# Side-chain swaps in a nanobody against a Halobacillus G39P-domain protein

Target, a replicative helicase inhibitor G39P N-terminal domain-containing protein from Halobacillus (possibly a single domain): MKYDEAVEVLETMEELFNGKFKITKRKLDVFVPELERMAFIPVMEKLFDYAVVHPFPPTLSDIAVYEPKPNDHLEKMRQWDEEAAKVPEETKRLFEEKFNELLRKVSK

Starting nanobody: QVQLQESGGGLVQPGGSLRLSCAASGSIFGRTWMGWYRQAPGKQREPVAISFSRGVTAYAEPVKGRFTISRDNAQNKVYLQMNSLKPEDTAVYYCWLFILSQRTDSWGQGTQVTVSS

Here is the predicted structure of the unmutated complex.
């Protein structure tokens, strides 16, 4: 995810865990580089799912969903195509439905 | 109490454009998300676009590249610029606001968008 998206995640944590999580320069320096390796929407979904049942802030590992590296050489891209062929279409649709489901849960 | 008022819906030809507006009023504290949902006849309400509190945005796949969400945090307004409209975009469009600290949402009454020849 991009820098502004990483900051959005941290600000969301600050609001959801008001009084138990506060953004500092040190947290930005530590958390943002790792968040930039993650996928924004899936992390936001995990953060909301976590916050429903936990009164204390998560660790990054509790909400992490990493993106594939975009700078892989052609051989790695071929390997990913073979692995992607093993991933069912339902699993790919479930990622999209999970974003919709998250929004419906917060709507209720 | 929060109230949402949509405007800007209407009838447009395929390939046309519309701009939806939504004004939020009432007791709004802390960070908010604002966005747009839509409901076509016989279908479930689905998200269209979300504007997070820092101006980070997310779009449903069918509208990416055609729709642009923007907001005015000072006035608690959100906008949806809809370009290259298709008949499949025909729906009632709802404004949505979520207050993060309270974990509460509000909905507008909806505005009809019809894309037809």
């Amino acid at each position: 995810m991009k820098y502004d998206e990483a900051v959005e995640v941290l600000e969301t944590m600050e609001e959801l865990f008001n009084g138990k999580f506060k953004i500092t320069k040190r947290k930005l320096d530590v958390f943002v580089p790792e968040l930039e390796r993650m996928a924004f929407i899936p992390v936001m979904e995990k953060l909301f799912d976590y916050a429903v049942v936990h009164p204390f802030p998560p660790t990054l590992s509790d909400i992490a969903v990493y993106e594939p590296k975009p700078n892989d050489h052609l051989e790695k891209m071929r390997q990913w195509d073979e692995e992607a062929a093993k991933v069912p279409e339902e699993t790919k649709r479930l990622f999209e439905e999970k974003f919709n489901e998250l929004l419906r849960k917060v709507s209720k | 109490q929060v109230q949402l008022q949509e405007s800007g819906g209407g009838l447009v030809q395929p390939g046309g454009s519309l701009r939806l507006s939504c004004a939020a009023s009432g007791s709004i504290f802390g960070r908010t998300w604002m966005g747009w949902y839509r409901q076509a006849p016989g279908k479930q309400r689905e998200p269209v676009a979300i504007s997070f509190s820092r101006g980070v945005t997310a779009y449903a796949e069918p509208v990416k590249g055609r729709f642009t969400i923007s907001r005015d945090n000072a006035q608690n307004k959100v906008y949806l610029q809809m370009n290259s409209l298709k008949p499949e975009d025909t729906a009632v469009y709802y404004c949505w606001l979520f207050i993060l600290s309270q974990r509460t949402d509000s909905w507008g009454q909806g505005t009809q968008v019809t894309v037809s020849s």

The site was largely helical, with an acidic stretch including target Glu8, Glu11 and Glu15 and a hydrophobic surface including Phe40, Met44, Phe48, Phe99 and Leu103. All structures and binding effects came from computational prediction, not measurement. Each mutant was compared with the parent sequence, the best design up to that point. Numbering is sequential along each chain rather than following an antibody scheme.

## 1. F52V+R54Y+R103I

This mutant was predicted to bind more weakly and was discarded. In CDR2, Phe52 had rested against target Glu8, Phe40 and Met44, and Arg54 had formed a salt bridge with Glu11. In CDR3, Arg103 had hydrogen-bonded to the target backbone at Leu16 and Ala51. The mutant could not be placed reliably, and no single swap could be blamed.

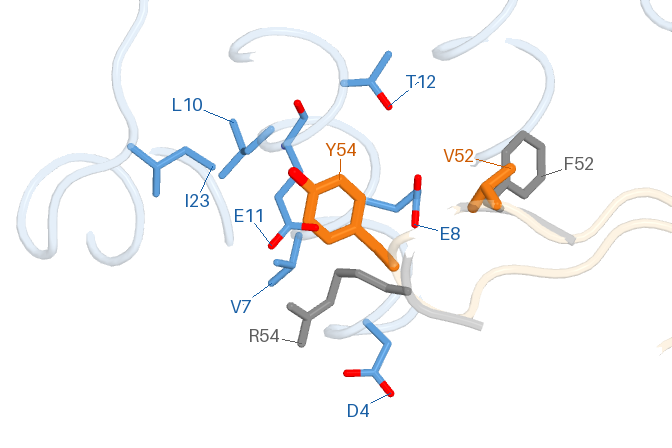
R54Y and F52V overlaid on the parent pose near target Glu8 and Glu11, with old side chains gray, new ones orange and target residues blue. Dashes in these pictures mark polar contacts in a single prediction; the description keeps to bonds found in a majority of the models.

## 2. R31K+L100I

Predicted binding improved, making this the parent sequence. Lys31 in CDR1 preserved the salt bridge to target Glu11. In CDR3, Leu100 had contacted target Thr12 and Glu15, whereas Ile100 met Glu15 and Leu16. The branched side chain may have fitted better beside that leucine, although the swaps were not separated.

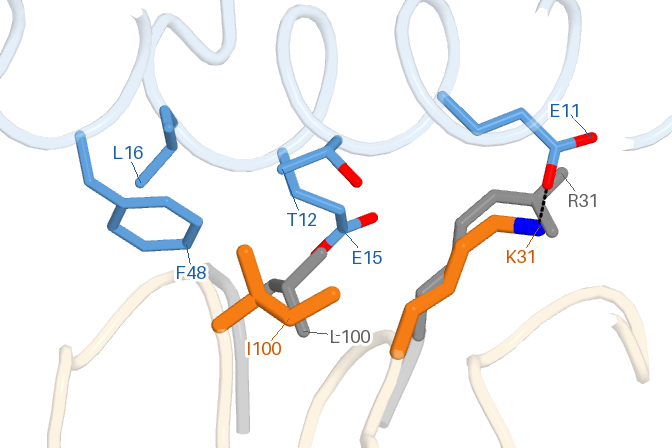
R31K and L100I with target Glu11, Thr12, Glu15 and Leu16.

## 3. F98S+S101Y+R103K

These CDR3 swaps were predicted to be severely damaging and were dropped. Phe98 had lain against target Phe48, Ser101 had grazed Glu15, and Arg103 had hydrogen-bonded to the Ala51 backbone. No dependable pose emerged; losing the hydrophobic ring was one possible cause.

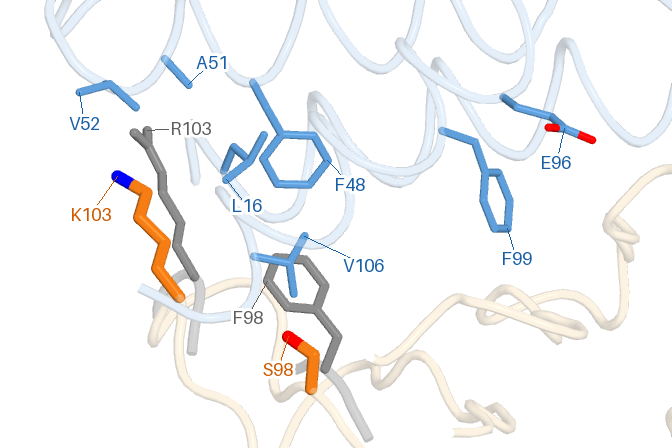
R103K and F98S near target Leu16, Phe48 and Ala51.

## 4. S101R

Predicted affinity was higher, and the swap was kept. Where serine had only brushed target Glu15, arginine formed a salt bridge. Its length and positive charge probably suited this acidic edge of the site.

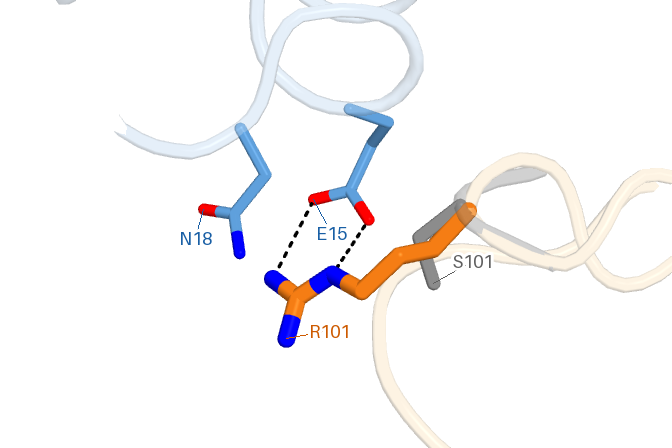
S101R beside target Glu15 and Asn18, with the old binder overlaid on the new pose.

## 5. G30Y+I50N+R103S

The mutant was predicted to bind far more weakly and was rejected. Tyr30, like the CDR1 glycine before it, scarcely reached target Glu15. Asn50 in CDR2 lost isoleucine's contacts with target Phe99 and Leu103, and Ser103 lost arginine's contact with Leu16. The binder shifted, plausibly because these shorter or more polar residues gripped nonpolar surfaces poorly.

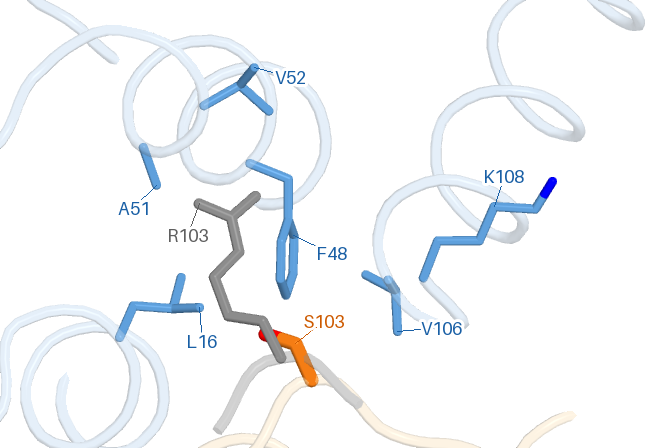
R103S with target Leu16, Val106 and Lys108.

## 6. V56G

Predicted binding was sharply reduced, so valine stayed. This CDR2 side chain had nestled among target Asp4, Glu5 and Phe40; glycine kept only a marginal contact with Glu5. Removing it probably left a gap and may have loosened the loop.

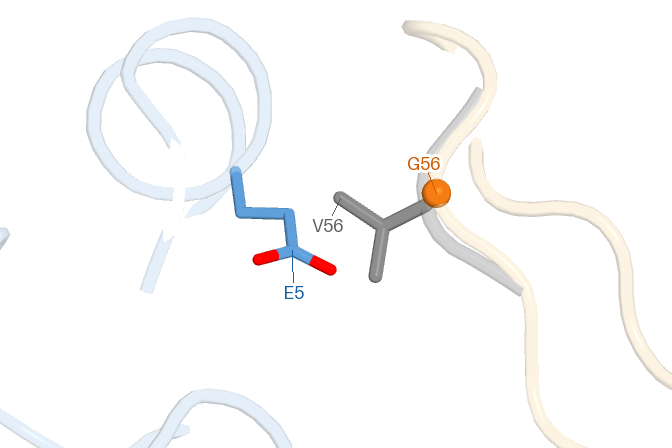
V56G beside target Glu5, with the old binder overlaid on the new pose.

## 7. A58S+R101S

Predicted affinity was lower, and neither swap was kept. Ala58 in CDR2 had touched target Phe95 and Phe99, while serine touched only Phe99. Ser101 gave up the salt bridge to target Glu15, undoing the gain in mutant 4, which could itself explain the decline.

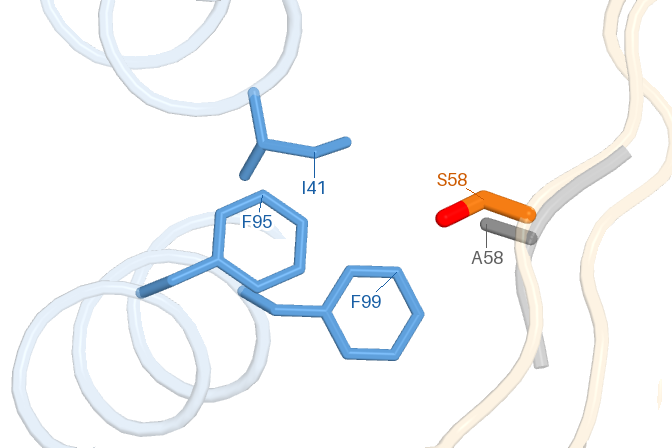
A58S near target Phe95 and Phe99.

## 8. F98L

This swap was predicted to be tolerated but offered no advantage, so the parent sequence stood. Leucine retained phenylalanine's contacts with target Phe48 and Val106, suggesting that hydrophobic bulk mattered more than aromaticity.

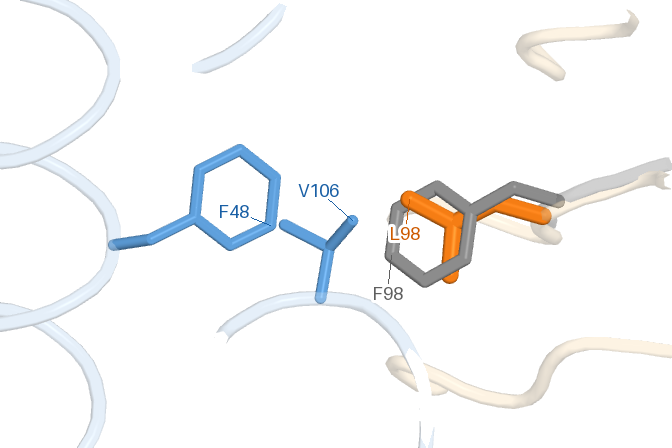
F98L with target Phe48 and Val106.

## 9. A58Y

Predicted binding was essentially unchanged, and alanine was retained. Tyrosine met the same target residues, Phe95 and Phe99. Any benefit from its ring may have been offset as framework Glu61 left target Lys92 and approached the like-charged Glu96.

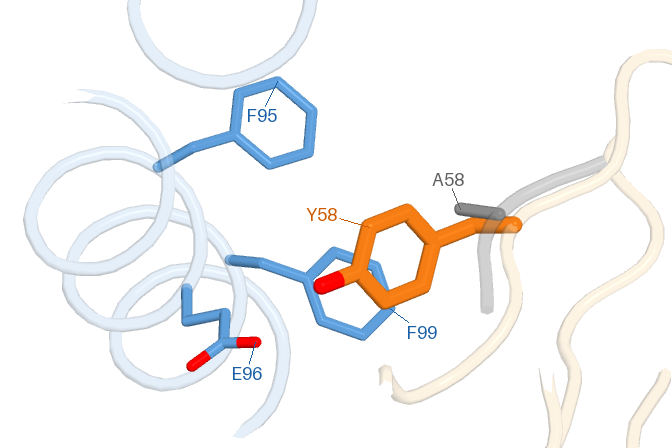
A58Y with target Phe95, Glu96 and Phe99.

## 10. F52I+S53L+R101T

Predicted affinity fell steeply, and the mutant was set aside. Phe52 had contacted target Glu8 and Phe40, Ser53 had hydrogen-bonded to Glu8, and Arg101 had paired with Glu15. A ring, a hydroxyl and a charge disappeared together, leaving no credible pose and no way to apportion the loss.

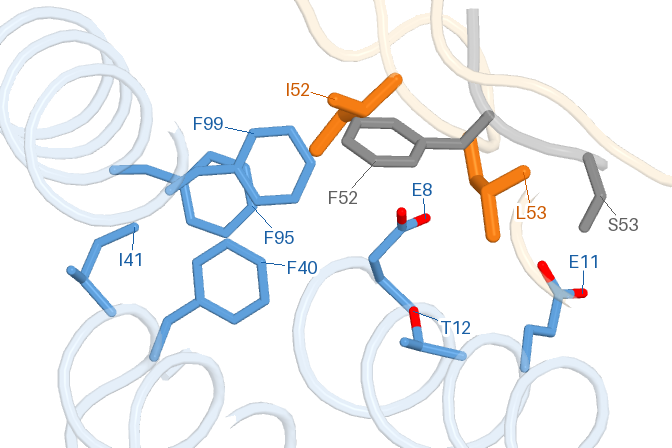
F52I and S53L near target Glu8 and Phe40.

## 11. G30N

The swap was predicted to be neutral and was not adopted. Glycine had only skimmed target Glu15, and asparagine made no consistent contact, as would suit a peripheral position.

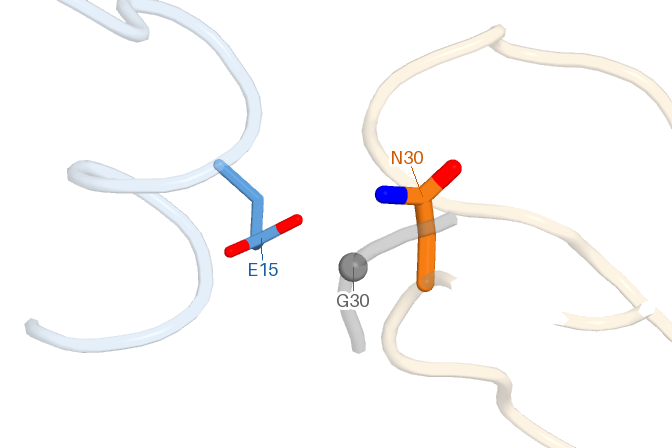
G30N near target Glu15.

## 12. W33K

Lysine was predicted to be highly damaging and was rejected. Trp33 in CDR1 had hydrogen-bonded to target Glu8 and contacted Met44, Phe48, Leu102 and Val106. Lysine kept only Phe48, and the binder shifted. A charge was probably poorly accommodated in these hydrophobic surroundings.

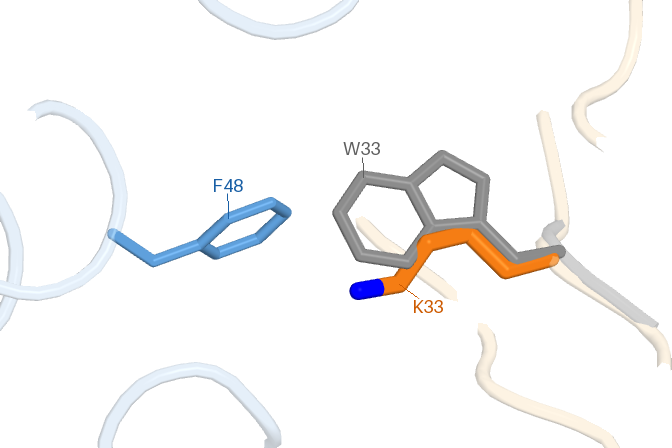
W33K beside target Phe48, with the old binder overlaid on the new pose.

## 13. R54D

This mutant was predicted to bind much more weakly, so arginine remained. Arg54 had lain along target Val7 and Glu8 and formed a salt bridge with Glu11. With aspartate the pose became uncertain, probably because a short, negative side chain replaced that attraction with repulsion.

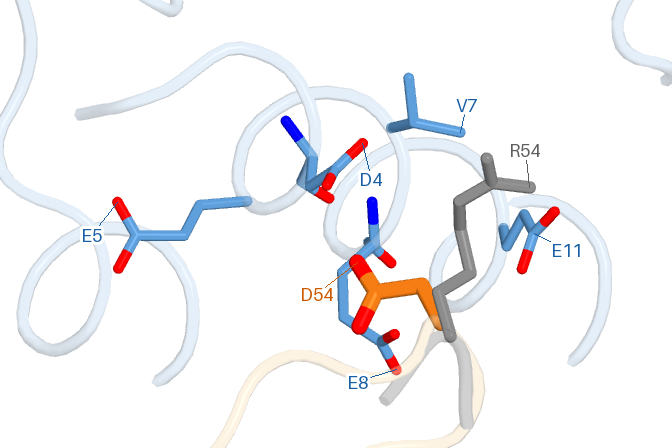
R54D overlaid on the parent pose near target Val7, Glu8 and Glu11.

## 14. K31R

Restoring arginine was predicted to be advantageous, giving a new parent sequence. Lysine had formed a salt bridge with target Glu11 alone; arginine paired with Glu11, Glu14 and Glu15 and added a backbone hydrogen bond with Glu15. Its broad guanidinium group apparently spanned the cluster better, hinting that L100I had driven the gain in mutant 2.

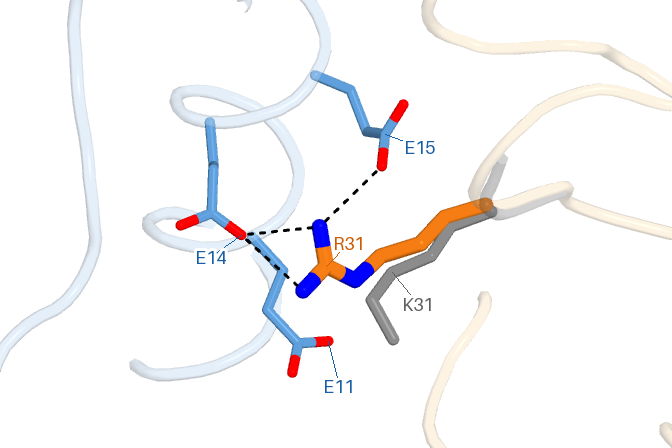
K31R with target Glu11, Glu14 and Glu15.

## 15. D105L

Predicted binding was reduced, and this mutant was not carried forward. Asp105 in CDR3 had hydrogen-bonded to target Ser107, whereas leucine leaned against Leu103. That contact may not have offset the lost bond and other losses, including that between Ala58 and target Phe99.

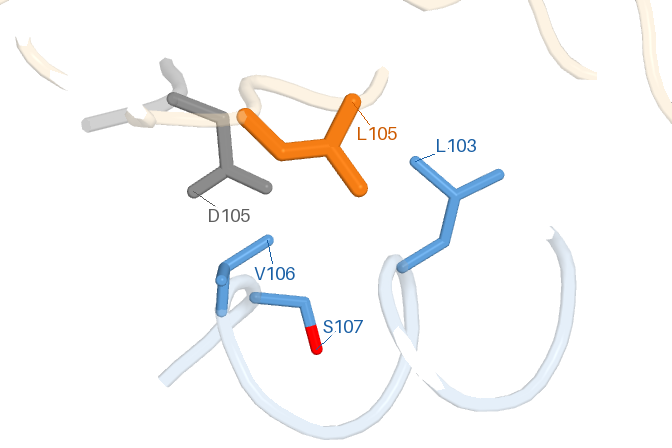
D105L with target Leu103, Val106 and Ser107.

## 16. S53N+V56I+D105L

This combination was predicted to bind more tightly and became the parent sequence. Asn53 kept a backbone hydrogen bond with target Glu8 but lost serine's other bond to it. Ile56 added Glu8 to valine's contacts, Leu105 rested against target Ser107 without hydrogen-bonding, and Phe52 gained target Ile41. Since D105L alone had been unfavorable, the benefit probably involved the CDR2 swaps, perhaps through fuller packing.

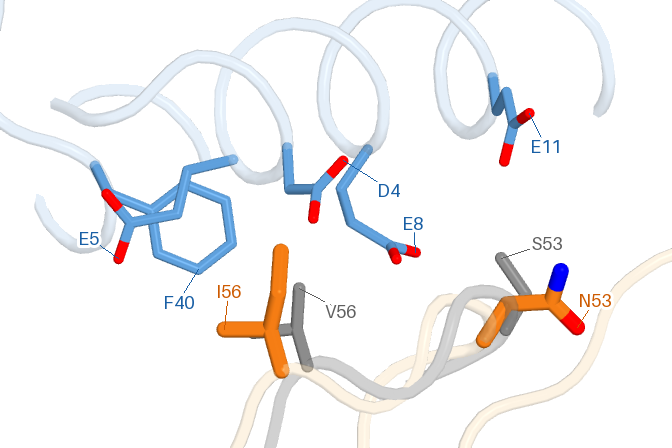
V56I and S53N with target Asp4, Glu5, Glu8 and Phe40.

## 17. W33I

Predicted affinity stayed about level, and tryptophan was kept. Isoleucine lost the hydrogen bond to target Glu8 and contacts with Thr12, Met44 and Leu102, but held Phe48 and reached Phe99 as the binder shifted. Set against W33K, this suggested that nonpolar character mattered more than the indole itself.

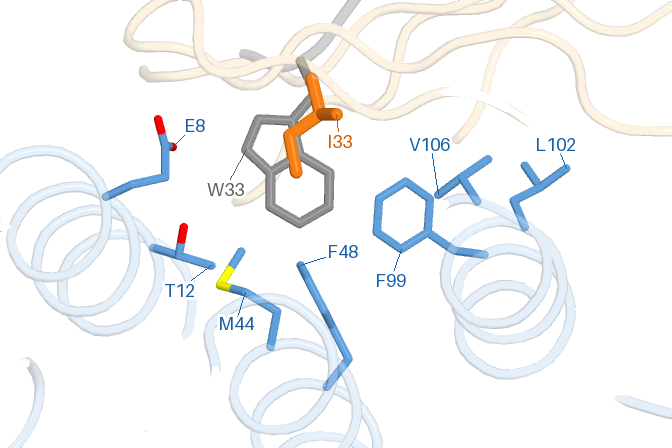
W33I with target Glu8, Met44, Phe48 and Phe99.

## 18. F98H

The mutant was predicted to bind more weakly and was discarded. Histidine still touched target Phe48 and Val106, so its contact partners did not explain the decline. Given that leucine had been tolerated, the ring's polarity was a likely cause.

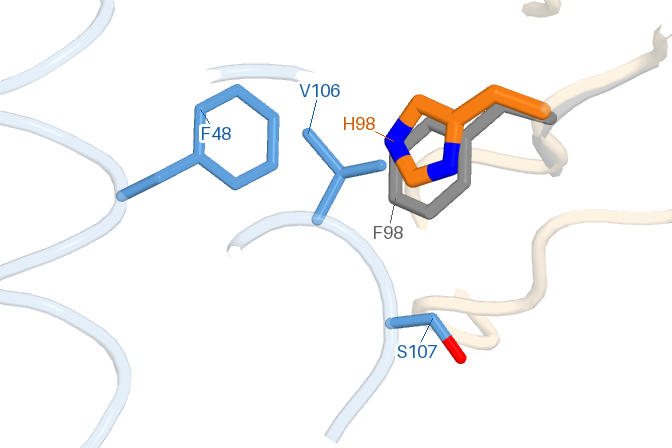
F98H with target Phe48, Val106 and Ser107.

## Final design and target preferences

The best design was mutant 16, carrying S53N+V56I+L100I+S101R+D105L relative to the start. Its predicted binding was much improved, and its interface was modelled with confidence.

Final sequence: QVQLQESGGGLVQPGGSLRLSCAASGSIFGRTWMGWYRQAPGKQREPVAISFNRGITAYAEPVKGRFTISRDNAQNKVYLQMNSLKPEDTAVYYCWLFIIRQRTLSWGQGTQVTVSS

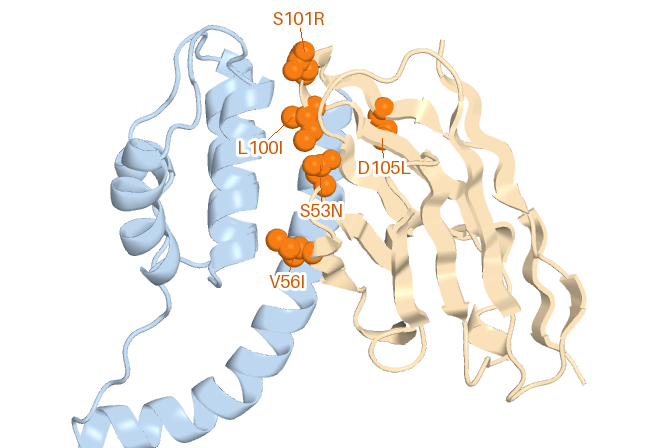
The final complex, with the target pale blue, the binder pale orange and side chains differing from the start as orange spheres.

The predictions favored arginines facing the target's acidic stretch: binder Arg31 at Glu11, Glu14 and Glu15, Arg54 at Asp4 and Glu11, and Arg101 at Glu15. They also favored sizeable nonpolar side chains at binder position 33 (tryptophan or isoleucine) and 98 (phenylalanine or leucine), both against target Phe48, and at 56 (valine or isoleucine), beside Phe40. Binder Ile50, Phe52, Ile100 and Arg103 completed the interface but were changed only in combinations, so their individual requirements remained uncertain. Positions 30 and 58 each tolerated a larger residue without predicted gain.

The predictions argued against a negative charge at binder position 54, lysine at 33, histidine at 98, glycine at 56, and leucine at 105 without the accompanying CDR2 swaps.